Client: My target is an IPExxxVDY family protein from Flavobacteriaceae. The site mixes greasy side chains, strand backbone that needs hydrogen-bond partners, and polar loops. How can one minibinder satisfy all three?

Target sequence: MIQFDMCESLIILDQSKNGILTFCNRSKLFQLIFNNLCFELYEWELDAFKEYIHQLDASYWEKQLKHWSQQRKIPISVGKKHFIVLVNKEELIEIKQLLRYEKLQPELIGYHDIDYTFIEN

Starting binder: GMRVRLLGEDASEVTISDDDPSEIDELPDGFVRVPLDSLPPNVPLPDPFALYIDEDGKFVVIMSKESFDALLRQLRQ

This is the structural model for those sequences.
């Protein structure tokens, strides 16, 4: 039995070459699946993750780890900093694109002229 | 917090967002621990990978057995 097919009302919010962002209205959980990784987040956790990813400076980390032999040099801290997930720049860009989805509330589509904070209902 | 899982074959998975790496003393079947420094330099790993720092300050990678086997096959070429 596949665990994630327990949601009868799964909504696909965005999809990319290597990832998909979904929302389950029953559990109120977002899932960001990217390659072999699955991030499972409530809305407030997704909002915090967006902010963290937005502040993550890929160029800084690529410079700091310039001489490191691994090709993936951009760290994403998880699990209260006990774990690090390493990605490369292209993967980070793809994750950022998946996280730019618009909420499925039509009344919110005109909010670009408000300060860059997305307003949640 | 946010829950992060590594996905393996046959619906196998391991949660890597738990608070304490000691709680993963025995990984679920289908996953292995690989010290990062045991891998040849510049060998590209096929997927994004998760790692933690052990008590000796060394990086340890958690990966599925499928990913590890694929890596070993690549190294034989």
């Amino acid at each position: 039995m596949i665990q994630f097919d327990m949601c009868e009302s799964l909504i696909i919010l965005d999809q990319s070459k290597n990832g998909i962002l979904t929302f389950c209205n029953r559990s109120k959980l977002f899932q960001l699946i990217f390659n072999n990784l699955c991030f499972e987040l409530y809305e407030w956790e997704l909002d915090a993750f967006k902010e963290y990813i937005h502040q993550l400076d890929a160029s800084y980390w690529e410079k700091q780890l310039k001489h490191w032999s691994q090709q993936r040099k951009i760290p994403i801290s998880v699990g209260k900093k006990h774990f690090i997930v390493l990605v490369n720049k292209e993967e980070l860009i793809e994750i950022k694109q998946l996280l730019r989805y618009e909420k499925l509330q039509p009344e919110l589509i005109g909010y670009h002229d408000i300060d860059y904070t997305f307003i949640e209902n | 917090g946010m829950r992060v899982r590594l996905l393996g074959e046959d619906a196998s998975e391991v949660t890597i967002s738990d608070d304490d790496p000691s709680e993963i003393d025995e990984l679920p079947d289908g996953f292995v621990r690989v010290p990062l420094d045991s891998l040849p330099p510049n060998v590209p790993l096929p997927d994004p990978f998760a790692l933690y720092i052990d008590e000796d300050g060394k990086f340890v990678v958690i990966m599925s057995k499928e990913s590890f086997d694929a890596l070993l096959r690549q190294l034989r070429q």

Consultant: The starting design pairs one strand with target N36, C38 and E40, and another with target I84 and L86, while a loop runs past target S69 to R72. Structures and effects on binding here are all computed, judged from a predicted interface rather than measured.

Client: What about P44D with A50V? Binder loop residue P44 grazes target Q71, and strand residue A50 grazes target I84 and V85.

Consultant: That is a predicted gain, and it becomes the baseline. D44 has no steady contact, while V50 also brushes target L37. Binder P41 and N42 gain packing on target S69 and Q71. The loop may settle better, but neither swap can take sole credit.

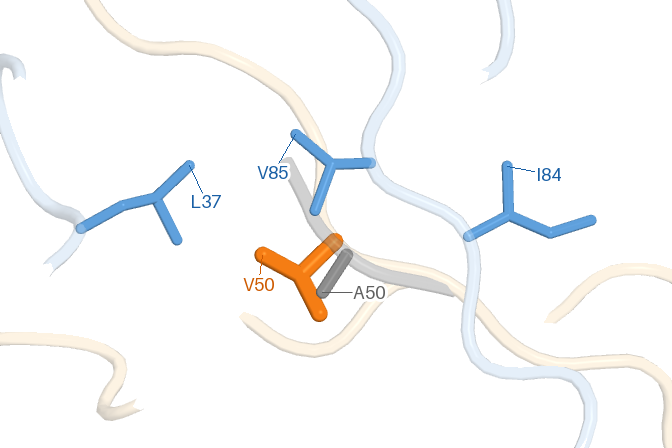
A50V beside target L37, I84 and V85, with the old side chain gray, the new one orange and target residues blue. Here and below, any dashes link polar atoms that lie close in one sampled model; some don't hold up in repeat predictions, and the text doesn't count them.

Client: And L51K? This strand leucine pairs its backbone with target I84 and packs against I84 and L86.

Consultant: A predicted loss. Lysine keeps those contacts, but binder D18, L36 and N42 lose packing. A charged tip probably suits this hydrocarbon surface poorly.

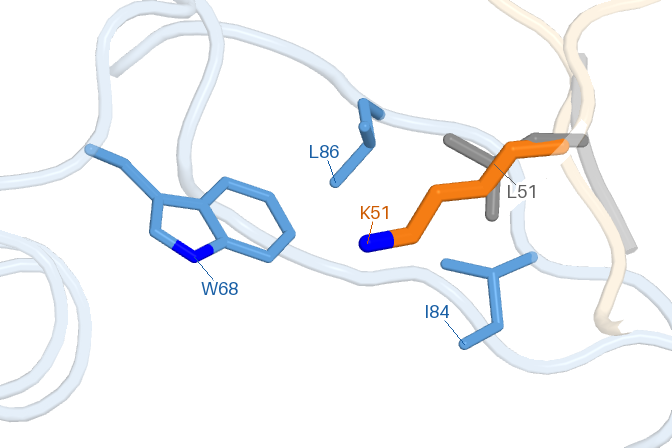
L51K with target W68, I84 and L86.

Client: Suppose I combine L7M and A11W. L7, on the first strand, bonds to the backbone of target N36 and packs on N36 and C38. Loop residue A11 has no steady partner.

Consultant: The pair is predicted to be tolerated, with no clear change, so the baseline stays. M7 keeps leucine's contacts and adds target L37, and W11 reaches target I2. Flexible, nonpolar methionine seems a reasonable substitute.

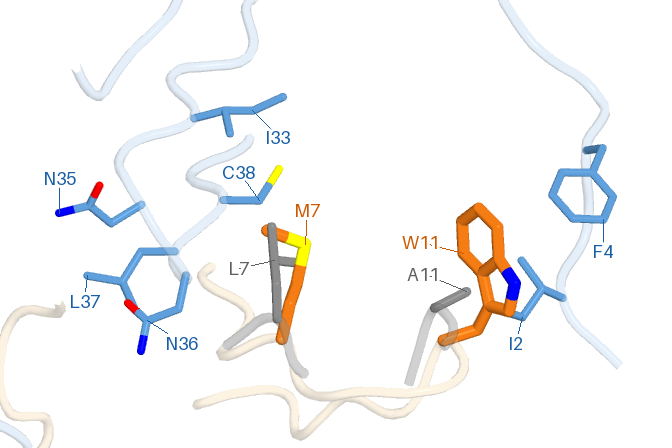
L7M and A11W near target I2, N36, L37 and C38.

Client: How do G1R, A11L and P48R fare? G1 skims target E45, and A11 is free. Loop residue P48 rests on target F34, N35, L37 and V87 and hydrogen-bonds to N36.

Consultant: They are predicted to be severely damaging. No reliable bound arrangement emerges, so I can only suspect that a long, charged arginine cannot fit proline's largely hydrophobic niche.

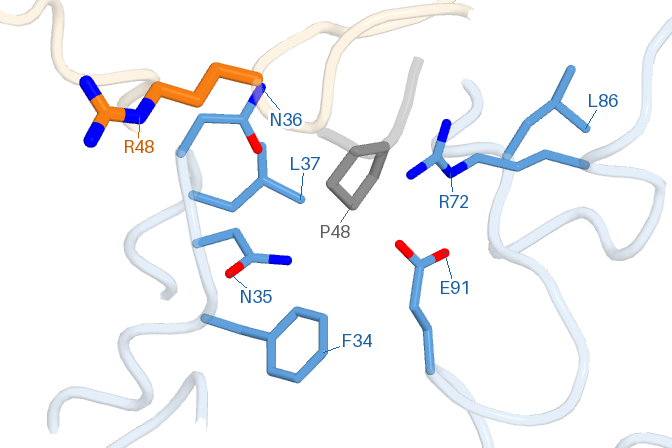
P48R laid onto the earlier pose, near target F34, N35, L37 and R72.

Client: What of V4L and D18E? Strand residue V4 lies against target F39 and V78. Loop residue D18 touches target G79 and K80, hydrogen-bonding to the K80 backbone.

Consultant: The prediction is essentially unchanged, and neither is kept. L4 adds target L37, while E18 loses the K80 contacts and nears the like charge of target E45. These effects may cancel.

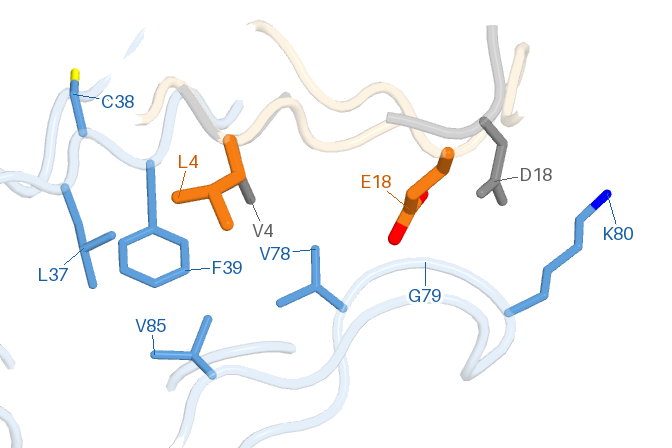
V4L and D18E with target L37, F39, V78, G79 and K80.

Client: Take L7N with I24V. L7 covers target N36 and C38, and loop residue I24 leans on target F83.

Consultant: Here the predicted loss is large. V24 still meets F83, but N7 retains only the backbone bond. Losing leucine's nonpolar packing is the likelier cause, though it is not isolated.

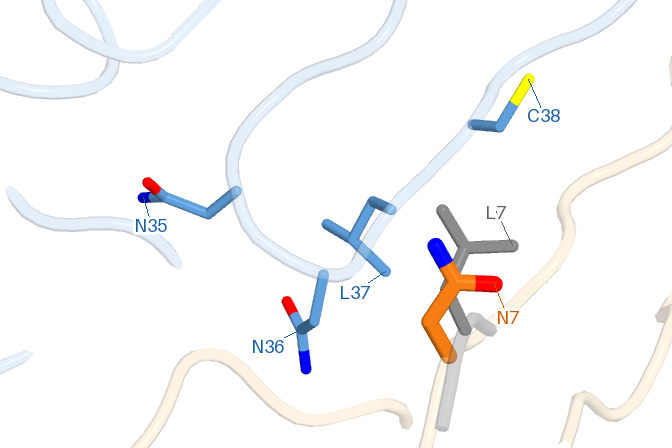
L7N beside target N35, N36, L37 and C38.

Client: What does L36Q do alone? That binder loop leucine sits against target W68 and Q70.

Consultant: It is predicted to be damaging. Q36 finds no lasting contact, and binder P41 and N42 lose packing on the same target loop. A polar amide probably covers tryptophan less well than leucine does.

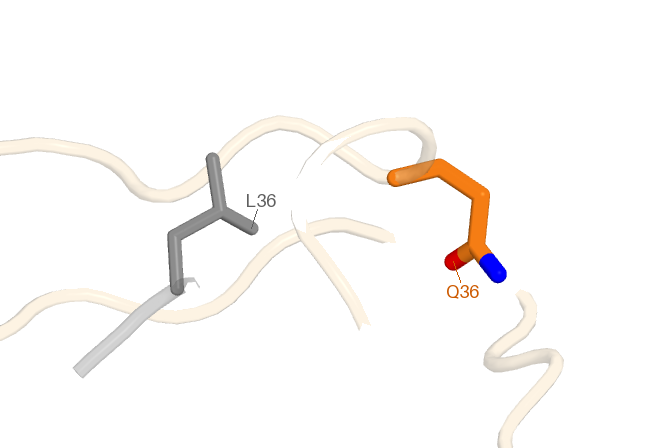
L36Q, with the old binder laid onto the new pose and no target residue close enough to draw.

Client: Consider L7Y, P48Y and L51W. L7 packs on target N36 and C38, P48 around F34, L37 and V87, and L51 on I84 and L86.

Consultant: Together they bring a large predicted loss. Y7 and W51 keep their contacts, with W51 adding target V85, but Y48 merely grazes target N36. Tyrosine may be too bulky for proline's niche.

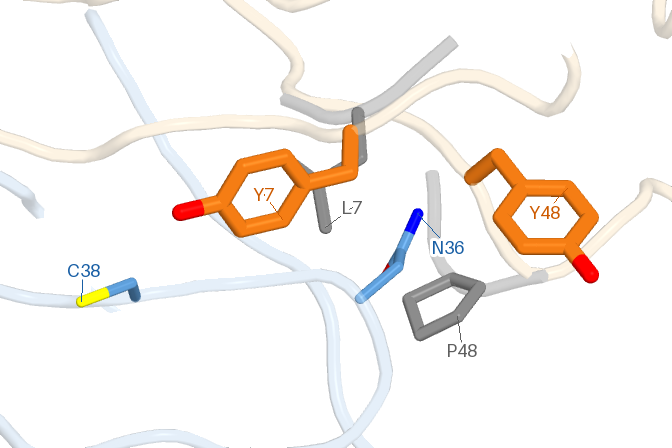
P48Y and L7Y near target N36 and C38, with the old binder laid onto the new pose.

Client: And L7E, I16G and P40Q? L7 lies on target N36 and C38. In the binder's loops, I16 packs on target F83 and P40 brushes Q70.

Consultant: This design is predicted to be very damaging, and no dependable pose is found. Removing two hydrophobic side chains could explain it, but the blame cannot be divided.

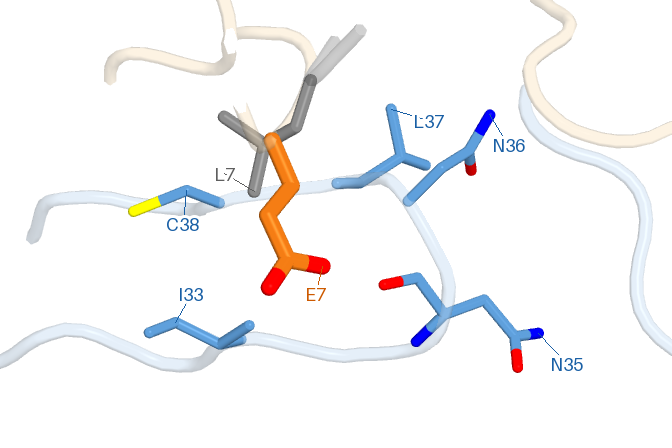
L7E near target I33, N36, L37 and C38.

Client: What happens with P41F, L45W and P46T, all in one loop? P41 touches target S69, while L45 and P46 make backbone hydrogen bonds to target R72.

Consultant: The result is a predicted loss. The R72 bonds survive, F41 bonds to S69, and W45 to target Q70. However, binder N42 loses its backbone bond with S69, and binder L36 leaves target W68. Replacing two prolines may loosen the loop.

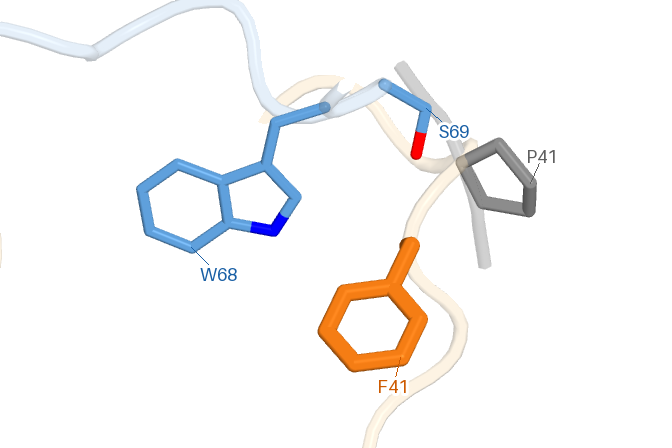
P41F beside target W68 and S69.

Client: How about D10L, V43Q and Y52F? Loop residue D10 has no steady contact, V43 skims target Q70 and Q71, and strand residue Y52 packs on target F83.

Consultant: They are predicted to be damaging. L10 remains free, Q43 skims only Q71, and F52 still meets F83. Such small contact changes offer no clear explanation.

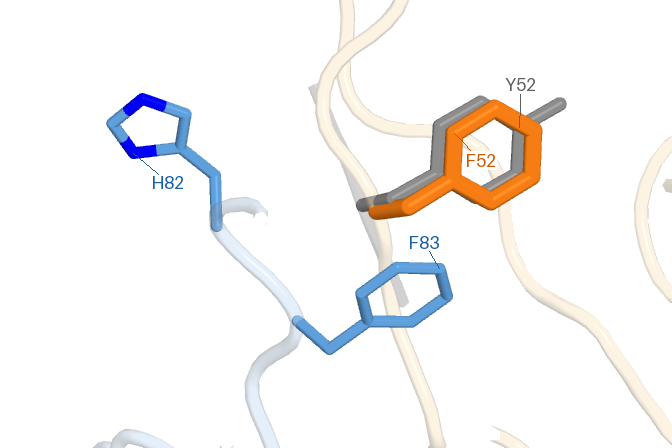
Y52F with target H82 and F83.

Client: What about D47G alone? This loop aspartate packs on target N36, and its backbone bonds to target R72.

Consultant: The swap is predicted to be advantageous and joins the baseline. G47 keeps the R72 bond. Binder L6 gains target L37, and P21 gains F83, though binder M2 and I24 each lose a contact. Glycine may ease the turn before P48, or remove an awkward charge.

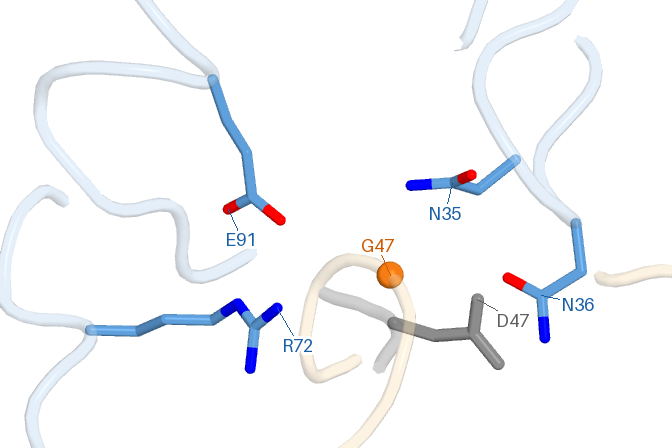
D47G among target N35, N36, R72 and E91.

Client: Now L6F and L36M? Strand residue L6 rests on target N36 and L37, and binder L36 on target W68 and Q70.

Consultant: The predicted loss is substantial. Both replacements keep their partners, while binder D20 loses target H82 and V50 loses L37. Shape may matter, but the contacts do not account for so large a drop.

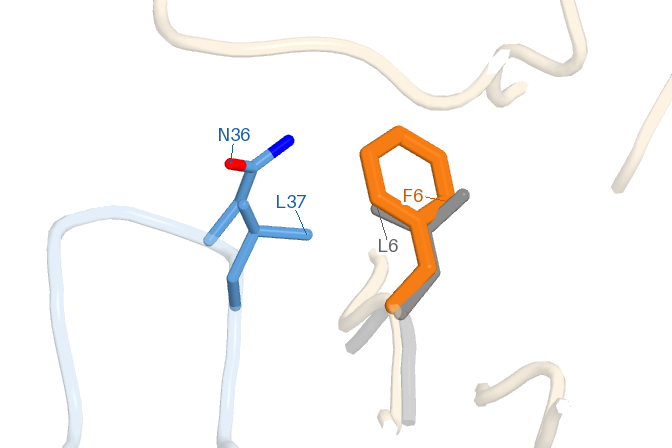
L6F against target N36 and L37.

Client: And E9A, D18E and S67Q? Strand residue E9 has no steady partner, D18 touches target K80, and helix residue S67 grazes target N36.

Consultant: These give a predicted gain, and all enter the baseline. E18 packs on target G79 and K80, while A9 and Q67 add no contacts. Binder L7 gains target L37, and V43 bonds to target Q70. Glutamate's reach may help, but D18E appeared earlier in a neutral design, so the credit is uncertain.

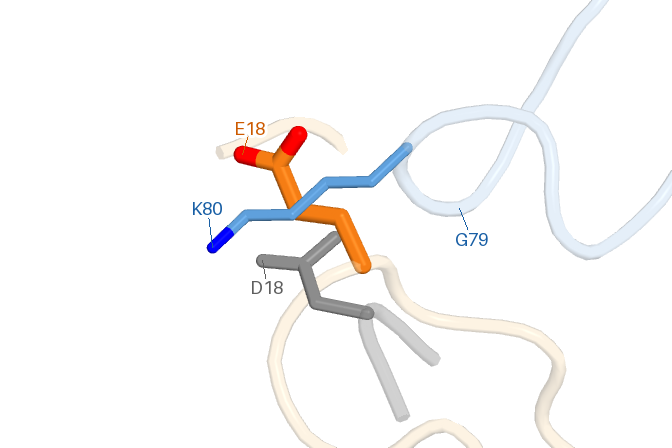
D18E beside target G79 and K80.

Client: What follows from V4F with I16P? V4 contacts target F39 and V78, and I16 contacts V78 and F83.

Consultant: A predicted loss. F4 additionally reaches target L37, K80 and V85, but P16 keeps only F83, and binder L6 and L7 both lose L37. The ring may crowd out its neighbors.

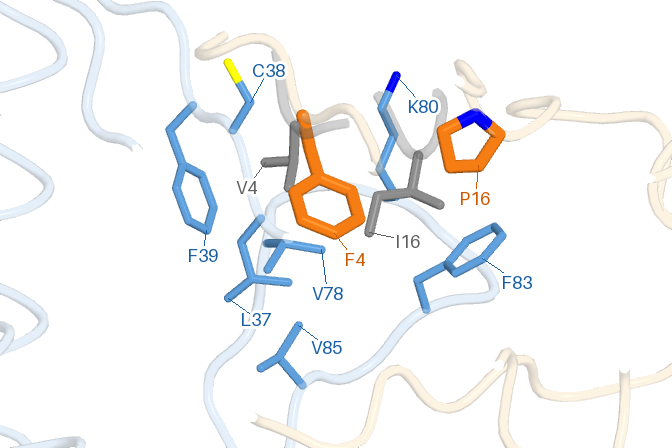
V4F and I16P with target L37, F39, V78 and F83.

Client: Suppose T15E accompanies V4F and I16P. Strand residue T15 has no steady contact, while V4 and I16 share target V78.

Consultant: Against the baseline, this too is predicted to be damaging. E15 finds no partner, and P16 trades its packing for a backbone bond to target K80. F4 spreads as before, and binder L6 and L7 again lose target L37, consistent with crowding.

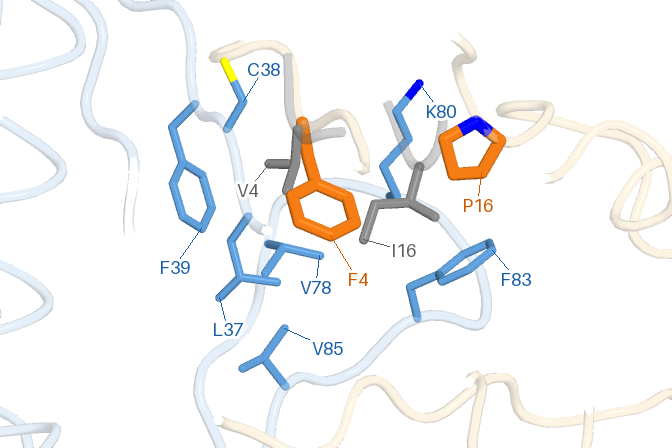
V4F and I16P near target L37, V78, K80 and F83.

Client: What about L6I, I16V and P48G? L6 touches target N36 and L37, I16 touches V78 and F83, and P48 nestles among F34, L37, V85 and V87.

Consultant: That means a large predicted loss. I6 keeps only L37, V16 only F83, and G48 has just a backbone bond to target N36. Thinner hydrophobic packing is the probable cause.

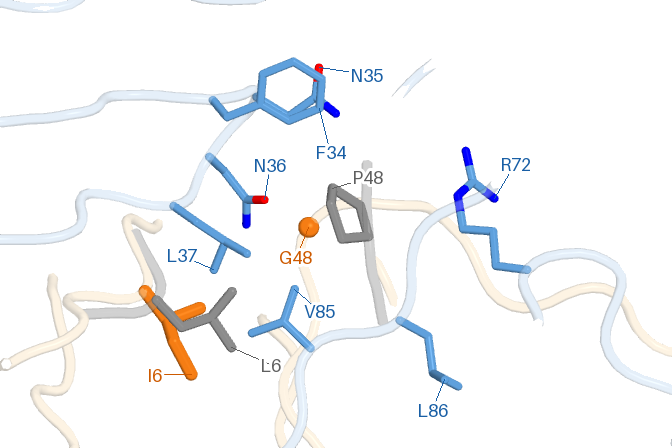
P48G and L6I near target F34, N36, L37 and V85.

Client: Which design comes out best overall?

Consultant: The one carrying E9A, D18E, P44D, D47G, A50V and S67Q. Its modelled interface is confident, and it is a large predicted gain over the start.

Final binder: GMRVRLLGADASEVTISEDDPSEIDELPDGFVRVPLDSLPPNVDLPGPFVLYIDEDGKFVVIMSKEQFDALLRQLRQ

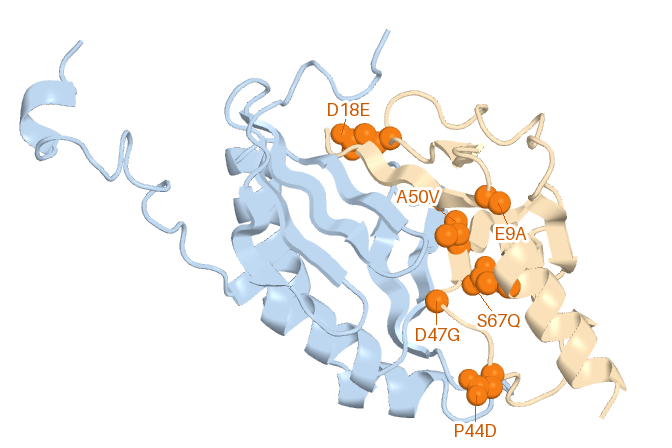
The final complex, with the target pale blue, the binder pale orange and side chains changed from the start as orange spheres.

Client: So what does this target want?

Consultant: The predictions favor backbone pairing at two places: binder R3, R5 and L7 with target E40, C38 and N36, and binder F49 and L51 with target L86 and I84. Around these they favor moderately sized nonpolar side chains: methionine at binder position 2, valine or leucine at 4, leucine at 6, 36 and 51, leucine or methionine at 7, and isoleucine at 16. Binder Y52 covers target F83. Glycine at binder position 47 is favored, followed by proline filling the niche at target F34, L37, V85 and V87.

They argue against lysine at 51 and glutamine at 36. Less directly, since those swaps came in groups, they argue against replacing P48, polar residues at 7, shrinking I16, and adding aromatic bulk to the first strand. Extra contacts at one residue can come with losses at its neighbors.